The nanobody covered a patch on a PadR family transcriptional regulator from Eubacteriales where beta strands lie beside a helical surface. The strands offered nonpolar side chains, acidic groups and exposed backbone, while the helices presented a mixture of polar, charged and greasy residues. Every structure and outcome described here was computed, and none was measured.

Target sequence: MKLPMRFRILTLIAKKDTLSDVDIFEALKSEYGTEGQYRKSEIIMHLHSLRAAGLLEDCAVSLNEKGDLQESFKLTDFGRSRLNLLPRDWRDKIGVSGGRLTA

Starting nanobody: EVQLVESGGRLVRTGGSLRLSCAASGFTISDYNMGWFRQAPGKEREVVAAIFTRTGIIWHADFVKGRFTISRDNAKNTVYLQMNSLKPEDTAVYYCAAGPEDGTIGVNSAAYWGQGTQVTVSS

Residues are numbered sequentially along each chain, without an antibody numbering scheme. Every swap was made in the binder's antigen-binding loops (CDR1, CDR2 and CDR3), and each round was built on, and compared with, the best design so far.

## Round 1: Arg54Leu/Thr55Ser

In CDR2, Arg54 only grazed target His48 and Arg51, while Thr55 rested against target Arg51 and Asp58 and hydrogen-bonded to Glu71. Looking at Arg54Leu/Thr55Ser, the predicted binding verdict was favorable, and both swaps were kept.

Leu54 settled against target His48, its backbone bonding to Arg51, and Ser55 retained the Glu71 bond. In CDR3, Asp102 reached target Ser41 and Thr104 bonded to the target's Leu69 backbone, although Ile105 lost its packing there. The loops may have seated better, but neither swap could be credited alone.

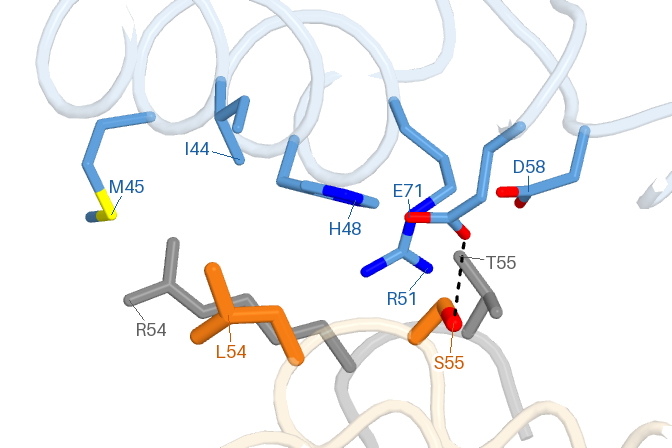
Arg54Leu/Thr55Ser near target His48, Arg51, Asp58 and Glu71, with old side chains gray, new ones orange and target residues blue. Dashes in these pictures mark polar contacts in a single prediction; a bond that most other predictions lack is treated as absent in the text.

## Round 2: Phe52Ile/Leu54Arg

Phe52 in CDR2 covered target Val61, Leu69 and Glu71, and Leu54 leaned on target His48. Our calculations indicated that Phe52Ile/Leu54Arg was neutral toward complex formation, so it was not adopted.

Ile52 gave up target Leu69, Arg54 reproduced the leucine's contacts, and CDR3 picked up target Lys40 and Gln70. Neither the ring at 52 nor leucine at 54 appeared essential, though opposing effects could have cancelled.

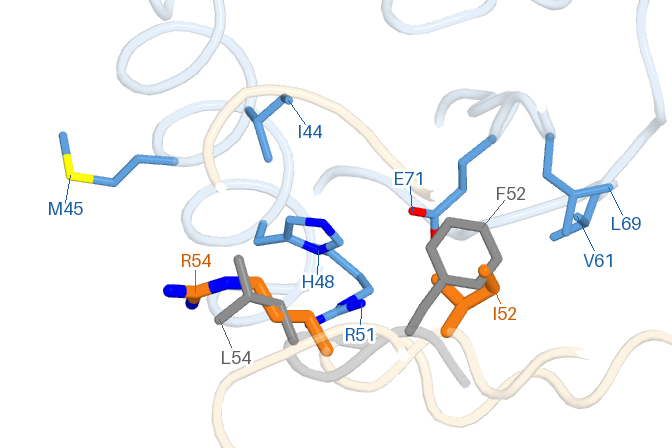
Phe52Ile/Leu54Arg beside target His48, Arg51, Val61, Leu69 and Glu71.

## Round 3: Leu54Pro/Glu101Arg

Leu54 touched target His48 and bonded through its backbone to Arg51, while Glu101 in CDR3 brushed target Ser41. With Leu54Pro/Glu101Arg, predicted binding persisted about unchanged, and the best design so far stood.

Pro54 kept the His48 contact without the Arg51 bond, Ser55 gained target Asp58, and Arg101 found no lasting partner. The charge reversal was probably tolerated because position 101 was peripheral.

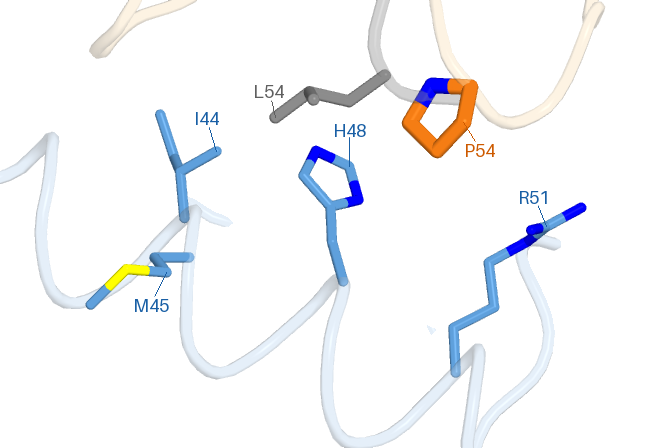
Leu54Pro beside target Ile44, Met45, His48 and Arg51.

## Round 4: Ser55Asp/Ile57Val/Gly106Arg/Val107Leu

Ser55 bonded to target Glu71, and Ile57 lay on target Asp58 and Val61. Gly106 skimmed the target strand around Gly67 and Asp68, to which the Val107 backbone was hydrogen-bonded. For these four swaps, the computed verdict was strongly unfavorable, and they were dropped.

No reliable complex emerged, so contacts could not explain the loss. Asp55 may have been repelled by the target's nearby acids, or Arg106 may have crowded the strand.

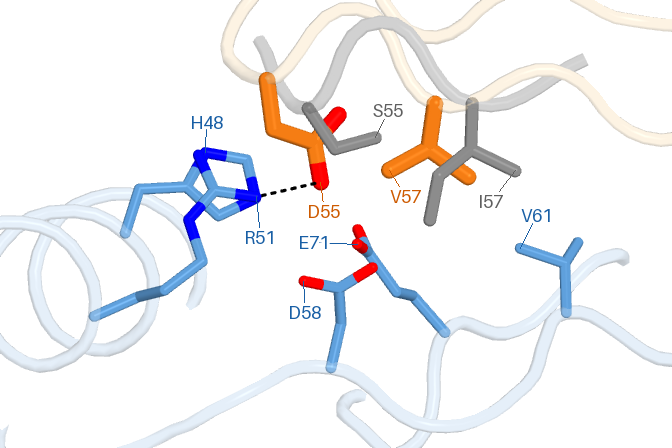
Ser55Asp/Ile57Val with target Asp58, Val61 and Glu71.

## Round 5: Leu54Trp/Ile105Lys

Leu54 sat against target His48, and Ile105 paired backbone to backbone with target Leu69. Our calculations indicated that Leu54Trp/Ile105Lys disfavored complex formation, and it was set aside.

Trp54 preserved the leucine's contacts, but Lys105 disengaged. Binder Thr104 and Val107 lost their bonds to target backbone, and framework Val47 left target Leu63. This suggested that CDR3 had peeled away from the strand, although the lysine was not tested alone.

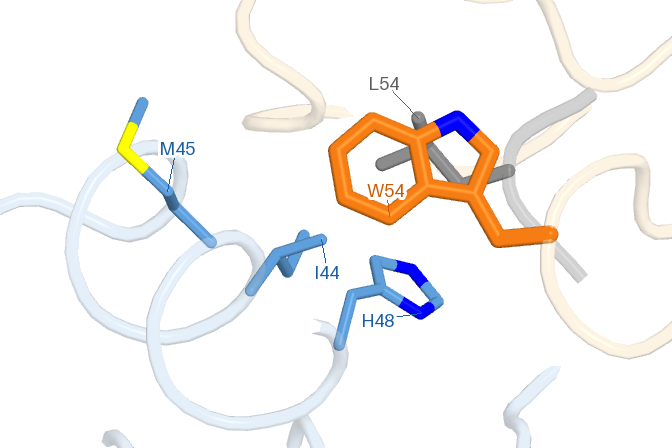
Leu54Trp next to target Ile44, Met45 and His48.

## Round 6: Asp31Thr/Asp102Gly

Asp31 in CDR1 had no consistent partner, whereas Asp102 rested on target Ser41. Relative to the best design so far, modelled binding held level with Asp31Thr/Asp102Gly, which was not carried forward.

Thr31 remained unengaged, Gly102 only skimmed the target helix, and Ser55 gained target Asp58. Neither aspartate seemed to contribute much.

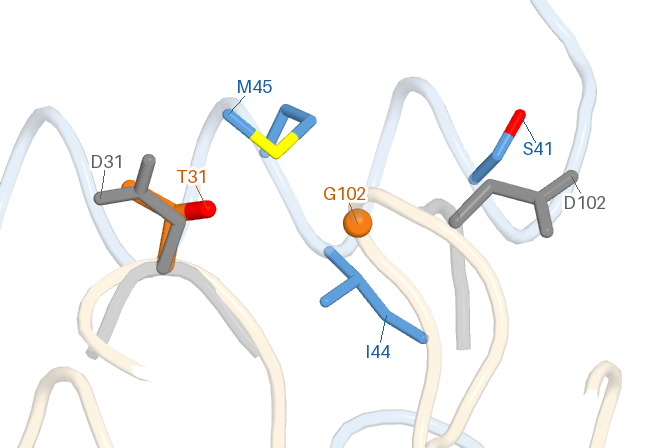
Asp31Thr/Asp102Gly with target Ser41, Ile44 and Met45, the old binder superimposed on the new pose.

## Round 7: Trp59Lys/Glu101Tyr

Trp59 in CDR2 spanned target Val61, Leu63 and Leu69, and Glu101 lightly met target Ser41. Looking at Trp59Lys/Glu101Tyr, the predicted verdict was heavily unfavorable, and the pair was discarded.

The binder could not be placed with confidence. A plausible cause was trading a broad ring for a flexible, charged chain over a nonpolar patch, though the tyrosine may have contributed.

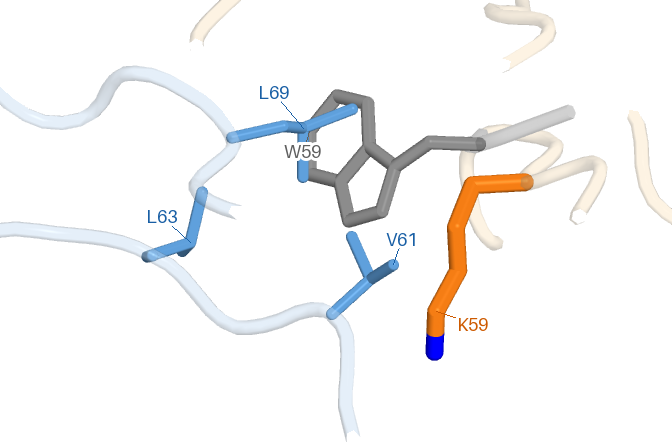
Trp59Lys with target Val61, Leu63 and Leu69.

## Round 8: Ile57Arg/Asp102Thr

Ile57 lay across target Asp58 and Val61, and Asp102 contacted target Ser41. Our calculations indicated that Ile57Arg/Asp102Thr favored complex formation, making this the best design so far.

Arg57 stretched along target Asp58, Cys59 and Val61, forming a salt bridge with Asp58 and a hydrogen bond to its backbone. Thr102 met target Met45. Arginine probably suited this site because its stem preserved packing while its tip answered the acid, although the threonine may have shared in the gain.

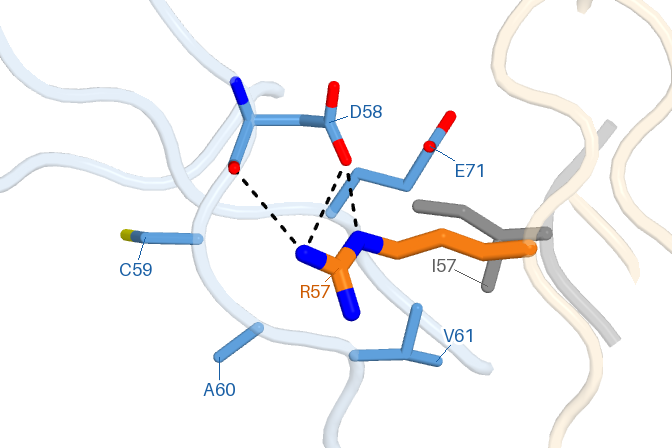
Ile57Arg alongside target Asp58, Cys59 and Val61.

## Round 9: Trp59Val/Asn108Arg

Trp59 covered the target's Val61, Leu63 and Leu69 patch, while Asn108 in CDR3 hydrogen-bonded with target Lys66 and Asp68. With Trp59Val/Asn108Arg, predicted binding deteriorated sharply, and neither swap was kept.

Val59 reached only target Val61, Arg108 lay against target Lys66 without those bonds, and Val107 lost its backbone pairing with target Gly67. Together with round 7, this suggested that the patch needed a large nonpolar cover, though both rounds included another swap.

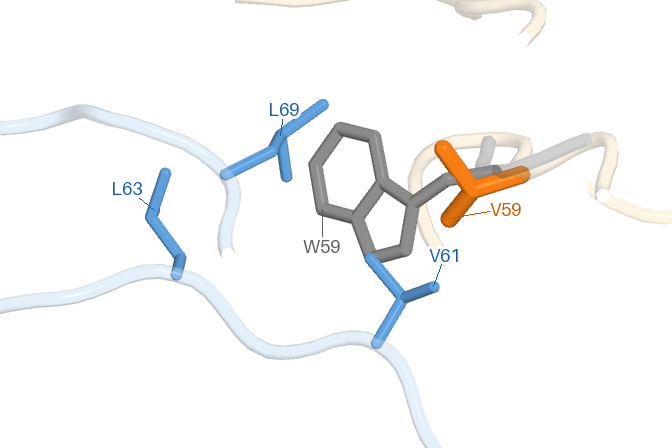
Trp59Val facing target Val61, Leu63 and Leu69.

## Round 10: Leu54Val/Thr104Val

Leu54 engaged target His48 and Arg51, while Thr104 by now only brushed target Asp21 and Leu69. For Leu54Val/Thr104Val, the computed verdict was unfavorable, so the pair was left behind.

Val54 kept His48 but lost the Arg51 bond. Val104 pressed on target Asp68, whose bonds to the backbone of binder Asn108 and Ser109 disappeared. Nonpolar contact with an acid was probably poor compensation for hydrogen bonds.

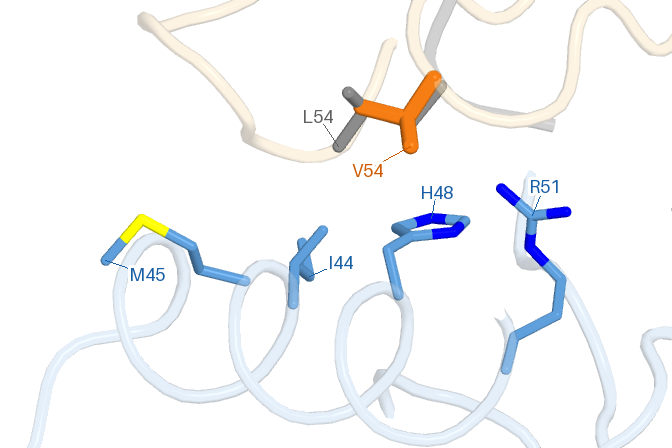
Leu54Val near target Ile44, Met45, His48 and Arg51.

## Round 11: Ser55Arg/Thr102Tyr/Thr104Leu/Asn108Tyr

Ser55 bonded to target Glu71, and Asn108 to target Lys66 and Asp68. Thr102 lay on target Met45, and Thr104 hovered near target Asp21 and Leu69. Our calculations indicated that these four enlargements disfavored complex formation, and none was retained.

Tyr102 and Leu104 added contact with the target helix, but the hydrogen bonds from binder positions 54, 55, 108 and 109 vanished. Extra bulk apparently could not replace well-aligned polar groups.

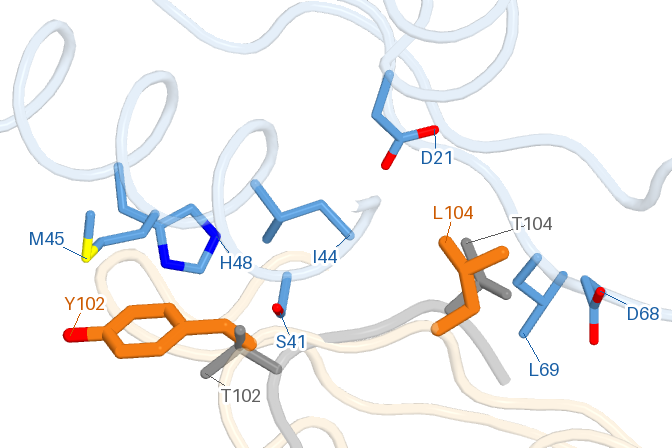
Thr102Tyr/Thr104Leu among target Ser41, Ile44, Met45, His48 and Asp68.

## Round 12: Ile58Leu/Thr104Asn

Binder Ile58 made no lasting contact, and Thr104 only grazed target Asp21 and Leu69. Relative to the best design so far, predicted binding improved with Ile58Leu/Thr104Asn, and both swaps went forward.

Leu58 remained unengaged, but Asn104 hydrogen-bonded to target Asp21, Lys40 and the Leu69 backbone. An amide can both donate and accept hydrogen bonds, which likely suited this mixed polar site. An indirect effect of Leu58 remained possible.

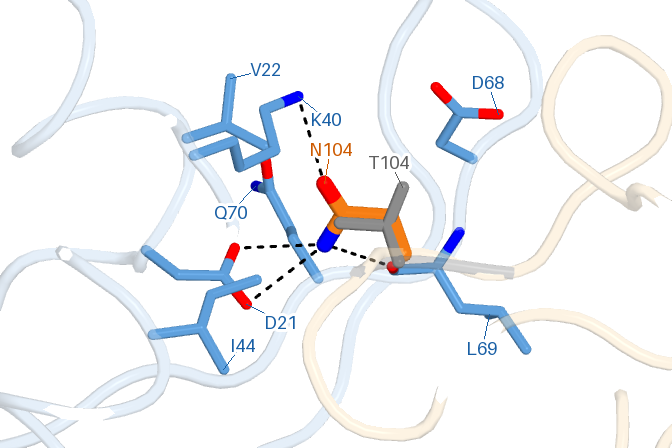
Thr104Asn among target Asp21, Lys40 and Leu69.

## Round 13: Thr102Tyr/Asn104Ser

Thr102 now rested on target Ser41, and Asn104 linked target Asp21, Lys40 and Leu69. Looking at Thr102Tyr/Asn104Ser, the modelled verdict was unfavorable, and the pair was dropped.

Tyr102 moved onto target Met45 and Trp59 regained target Leu63, but Ser104 made only glancing contacts. Serine was probably too short to sustain the asparagine's network.

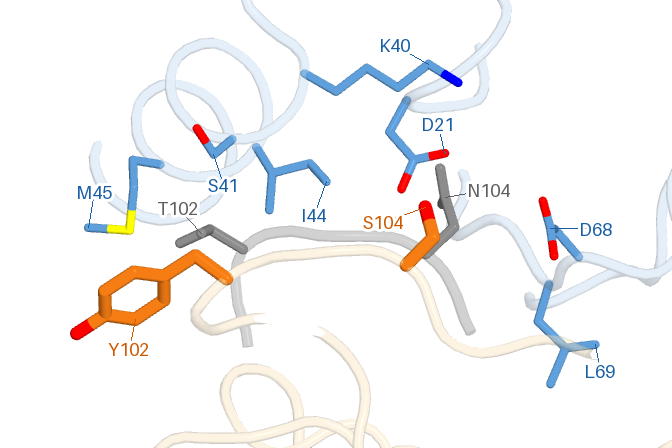
Thr102Tyr/Asn104Ser with target Asp21, Lys40, Ser41, Met45 and Leu69.

## Round 14: Phe52Arg/Glu101Phe

Phe52 sat over target Val61, Leu69 and Glu71, while Glu101 skimmed target Ile44. Our calculations indicated that Phe52Arg/Glu101Phe strongly disfavored complex formation, and it was discarded.

Arg52 formed salt bridges with target Asp21 and Glu71 and bonded to the Leu69 backbone, while Phe101 met target Met45. These attractive contacts did not explain the result. Burying a charge may have been costly, and Val107 also lost its pairing with target Gly67.

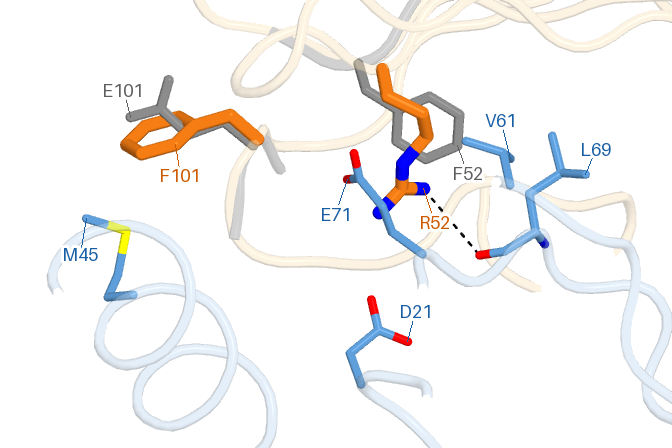
Phe52Arg/Glu101Phe with target Asp21, Met45, Val61, Leu69 and Glu71.

## Round 15: Ser55Asn/Arg57Tyr/Thr102Val/Ile105Ser

Ser55 and Arg57 held the target acids Glu71 and Asp58, Thr102 touched target Ser41, and Ile105 lay paired with target Leu69. With these four swaps, expected binding deteriorated steeply, leaving the best design so far in place.

No trustworthy arrangement of the complex was found, so the cause stayed uncertain. Tyrosine could not have kept the salt bridge, and Ser105 may have loosened CDR3.

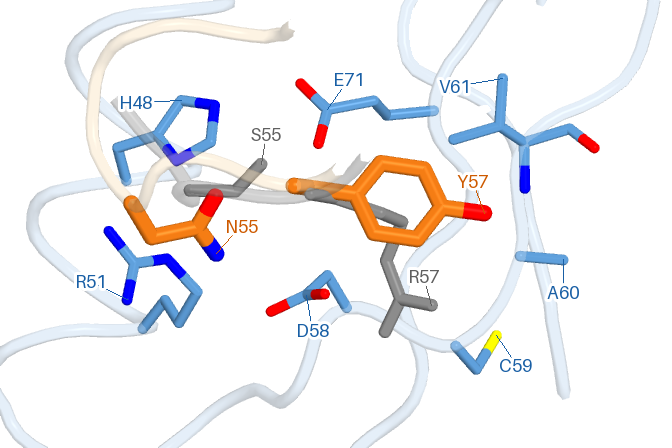
Ser55Asn/Arg57Tyr near target Asp58, Val61 and Glu71, the variant superimposed on the earlier design's pose.

## Round 16: Phe52Tyr/Gly103Gln

Phe52 contacted target Val61, Leu69 and Glu71, and Gly103 brushed target Ile44. For Phe52Tyr/Gly103Gln, the predicted verdict was unfavorable, and neither swap was adopted.

Both new residues kept the old contacts, and CDR2 gained some packing. However, Asn104 lost its bond to target Lys40, Val107 its pairing with target Gly67, and Val47 its contact with target Leu63. The added hydroxyl or the glutamine may have nudged the binder out of alignment.

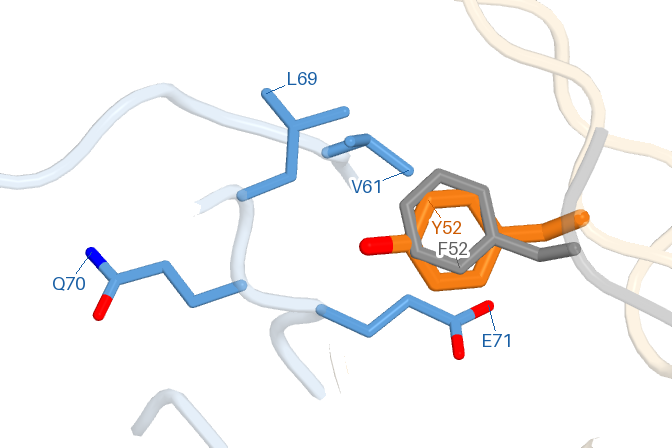
Phe52Tyr beside target Val61, Leu69, Gln70 and Glu71.

## Round 17: Phe52Ile/Arg57Thr/Gly103Arg/Asn104Gly

Phe52 lay on the target strands, Arg57 paired with target Asp58, Gly103 grazed target Ile44, and Asn104 bonded to target Asp21, Lys40 and Leu69. Our calculations indicated that this set greatly disfavored complex formation, and it was rejected.

Ile52 and Thr57 touched only target Val61, while Arg103 and Gly104 had no stable partners. Losing the salt bridge and the amide network together likely outweighed a new bond from Trp59 to the target's Val61 backbone.

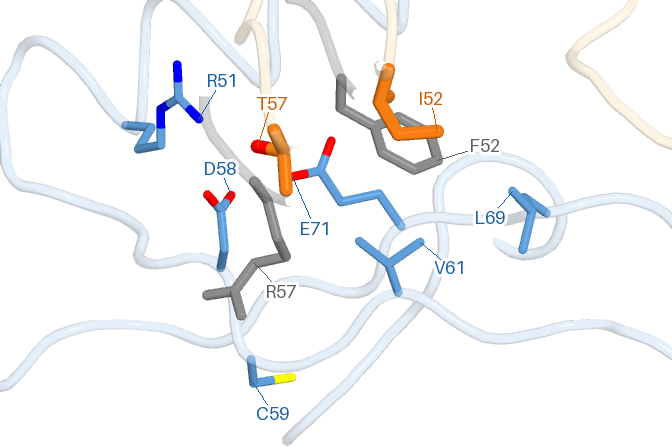
Phe52Ile/Arg57Thr with target Asp58, Val61, Leu69 and Glu71.

## Round 18: Phe52Leu/Gly99Asn/Glu101Pro/Gly103Thr

Phe52 covered target Val61, Leu69 and Glu71. In CDR3, Gly99 had no regular partner, and Glu101 and Gly103 only skimmed target Ile44. Relative to the best design so far, predicted binding improved with these four swaps, and all were kept.

Leu52 retained target Val61 and Glu71, while the other new residues made little or no contact. Thr102 gained target Ile44, but Asn104 and Asn108 lost bonds to target Lys40 and Lys66, respectively. Contacts alone did not account for the gain; replacing glycines and adding proline may have stiffened CDR3 in a suitable shape.

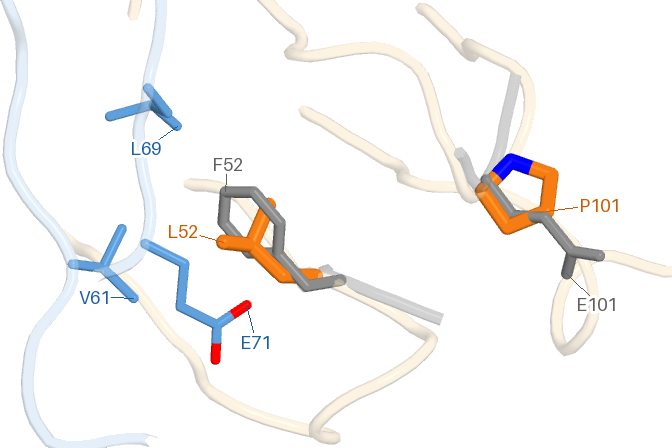
Phe52Leu/Glu101Pro with target Val61, Leu69 and Glu71.

## The resulting design

The round 18 design was the best overall, with predicted binding far better than at the start. It combined the swaps from rounds 1, 8, 12 and 18.

Final nanobody: EVQLVESGGRLVRTGGSLRLSCAASGFTISDYNMGWFRQAPGKEREVVAAILTLSGRLWHADFVKGRFTISRDNAKNTVYLQMNSLKPEDTAVYYCAANPPTTNIGVNSAAYWGQGTQVTVSS

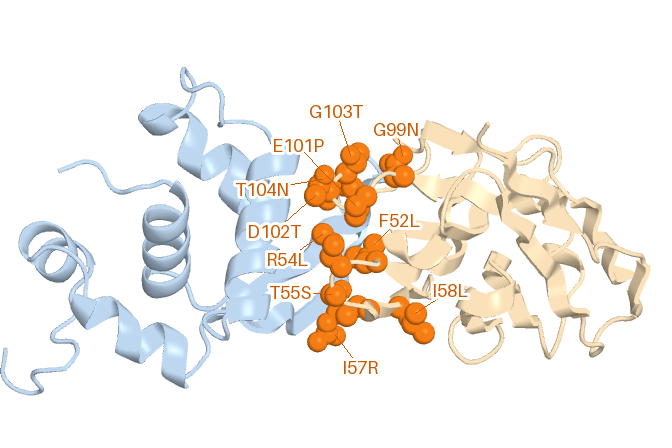
The whole final complex, with the target pale blue, the binder pale orange and side chains that differ from the start as orange spheres.

## What the predictions favored

On the target's strands, the predictions favored a broad aromatic at binder position 59, where tryptophan covered target Val61, Leu63 and Leu69, flanked by framework Val47 and a nonpolar residue at 52. The neighboring acids were best served by arginine at 57 for target Asp58 and a small hydroxyl side chain at 55 for target Glu71. Position 54 was more permissive, since every side chain tried there could reach target His48.

In CDR3, the predictions favored asparagine at 104 to link target Asp21 with the Leu69 backbone, a compact threonine at 102 against the helix, and Ile105 and Val107 left in place along the target strand.

Because swaps always came in groups, the cautions remain inferences. The predictions argued against replacing Trp59, putting a charged or polar group at 52, giving up Arg57 or Asn104, trading hydrogen bonds for bulk, and disturbing the backbone pairing between CDR3 and the target.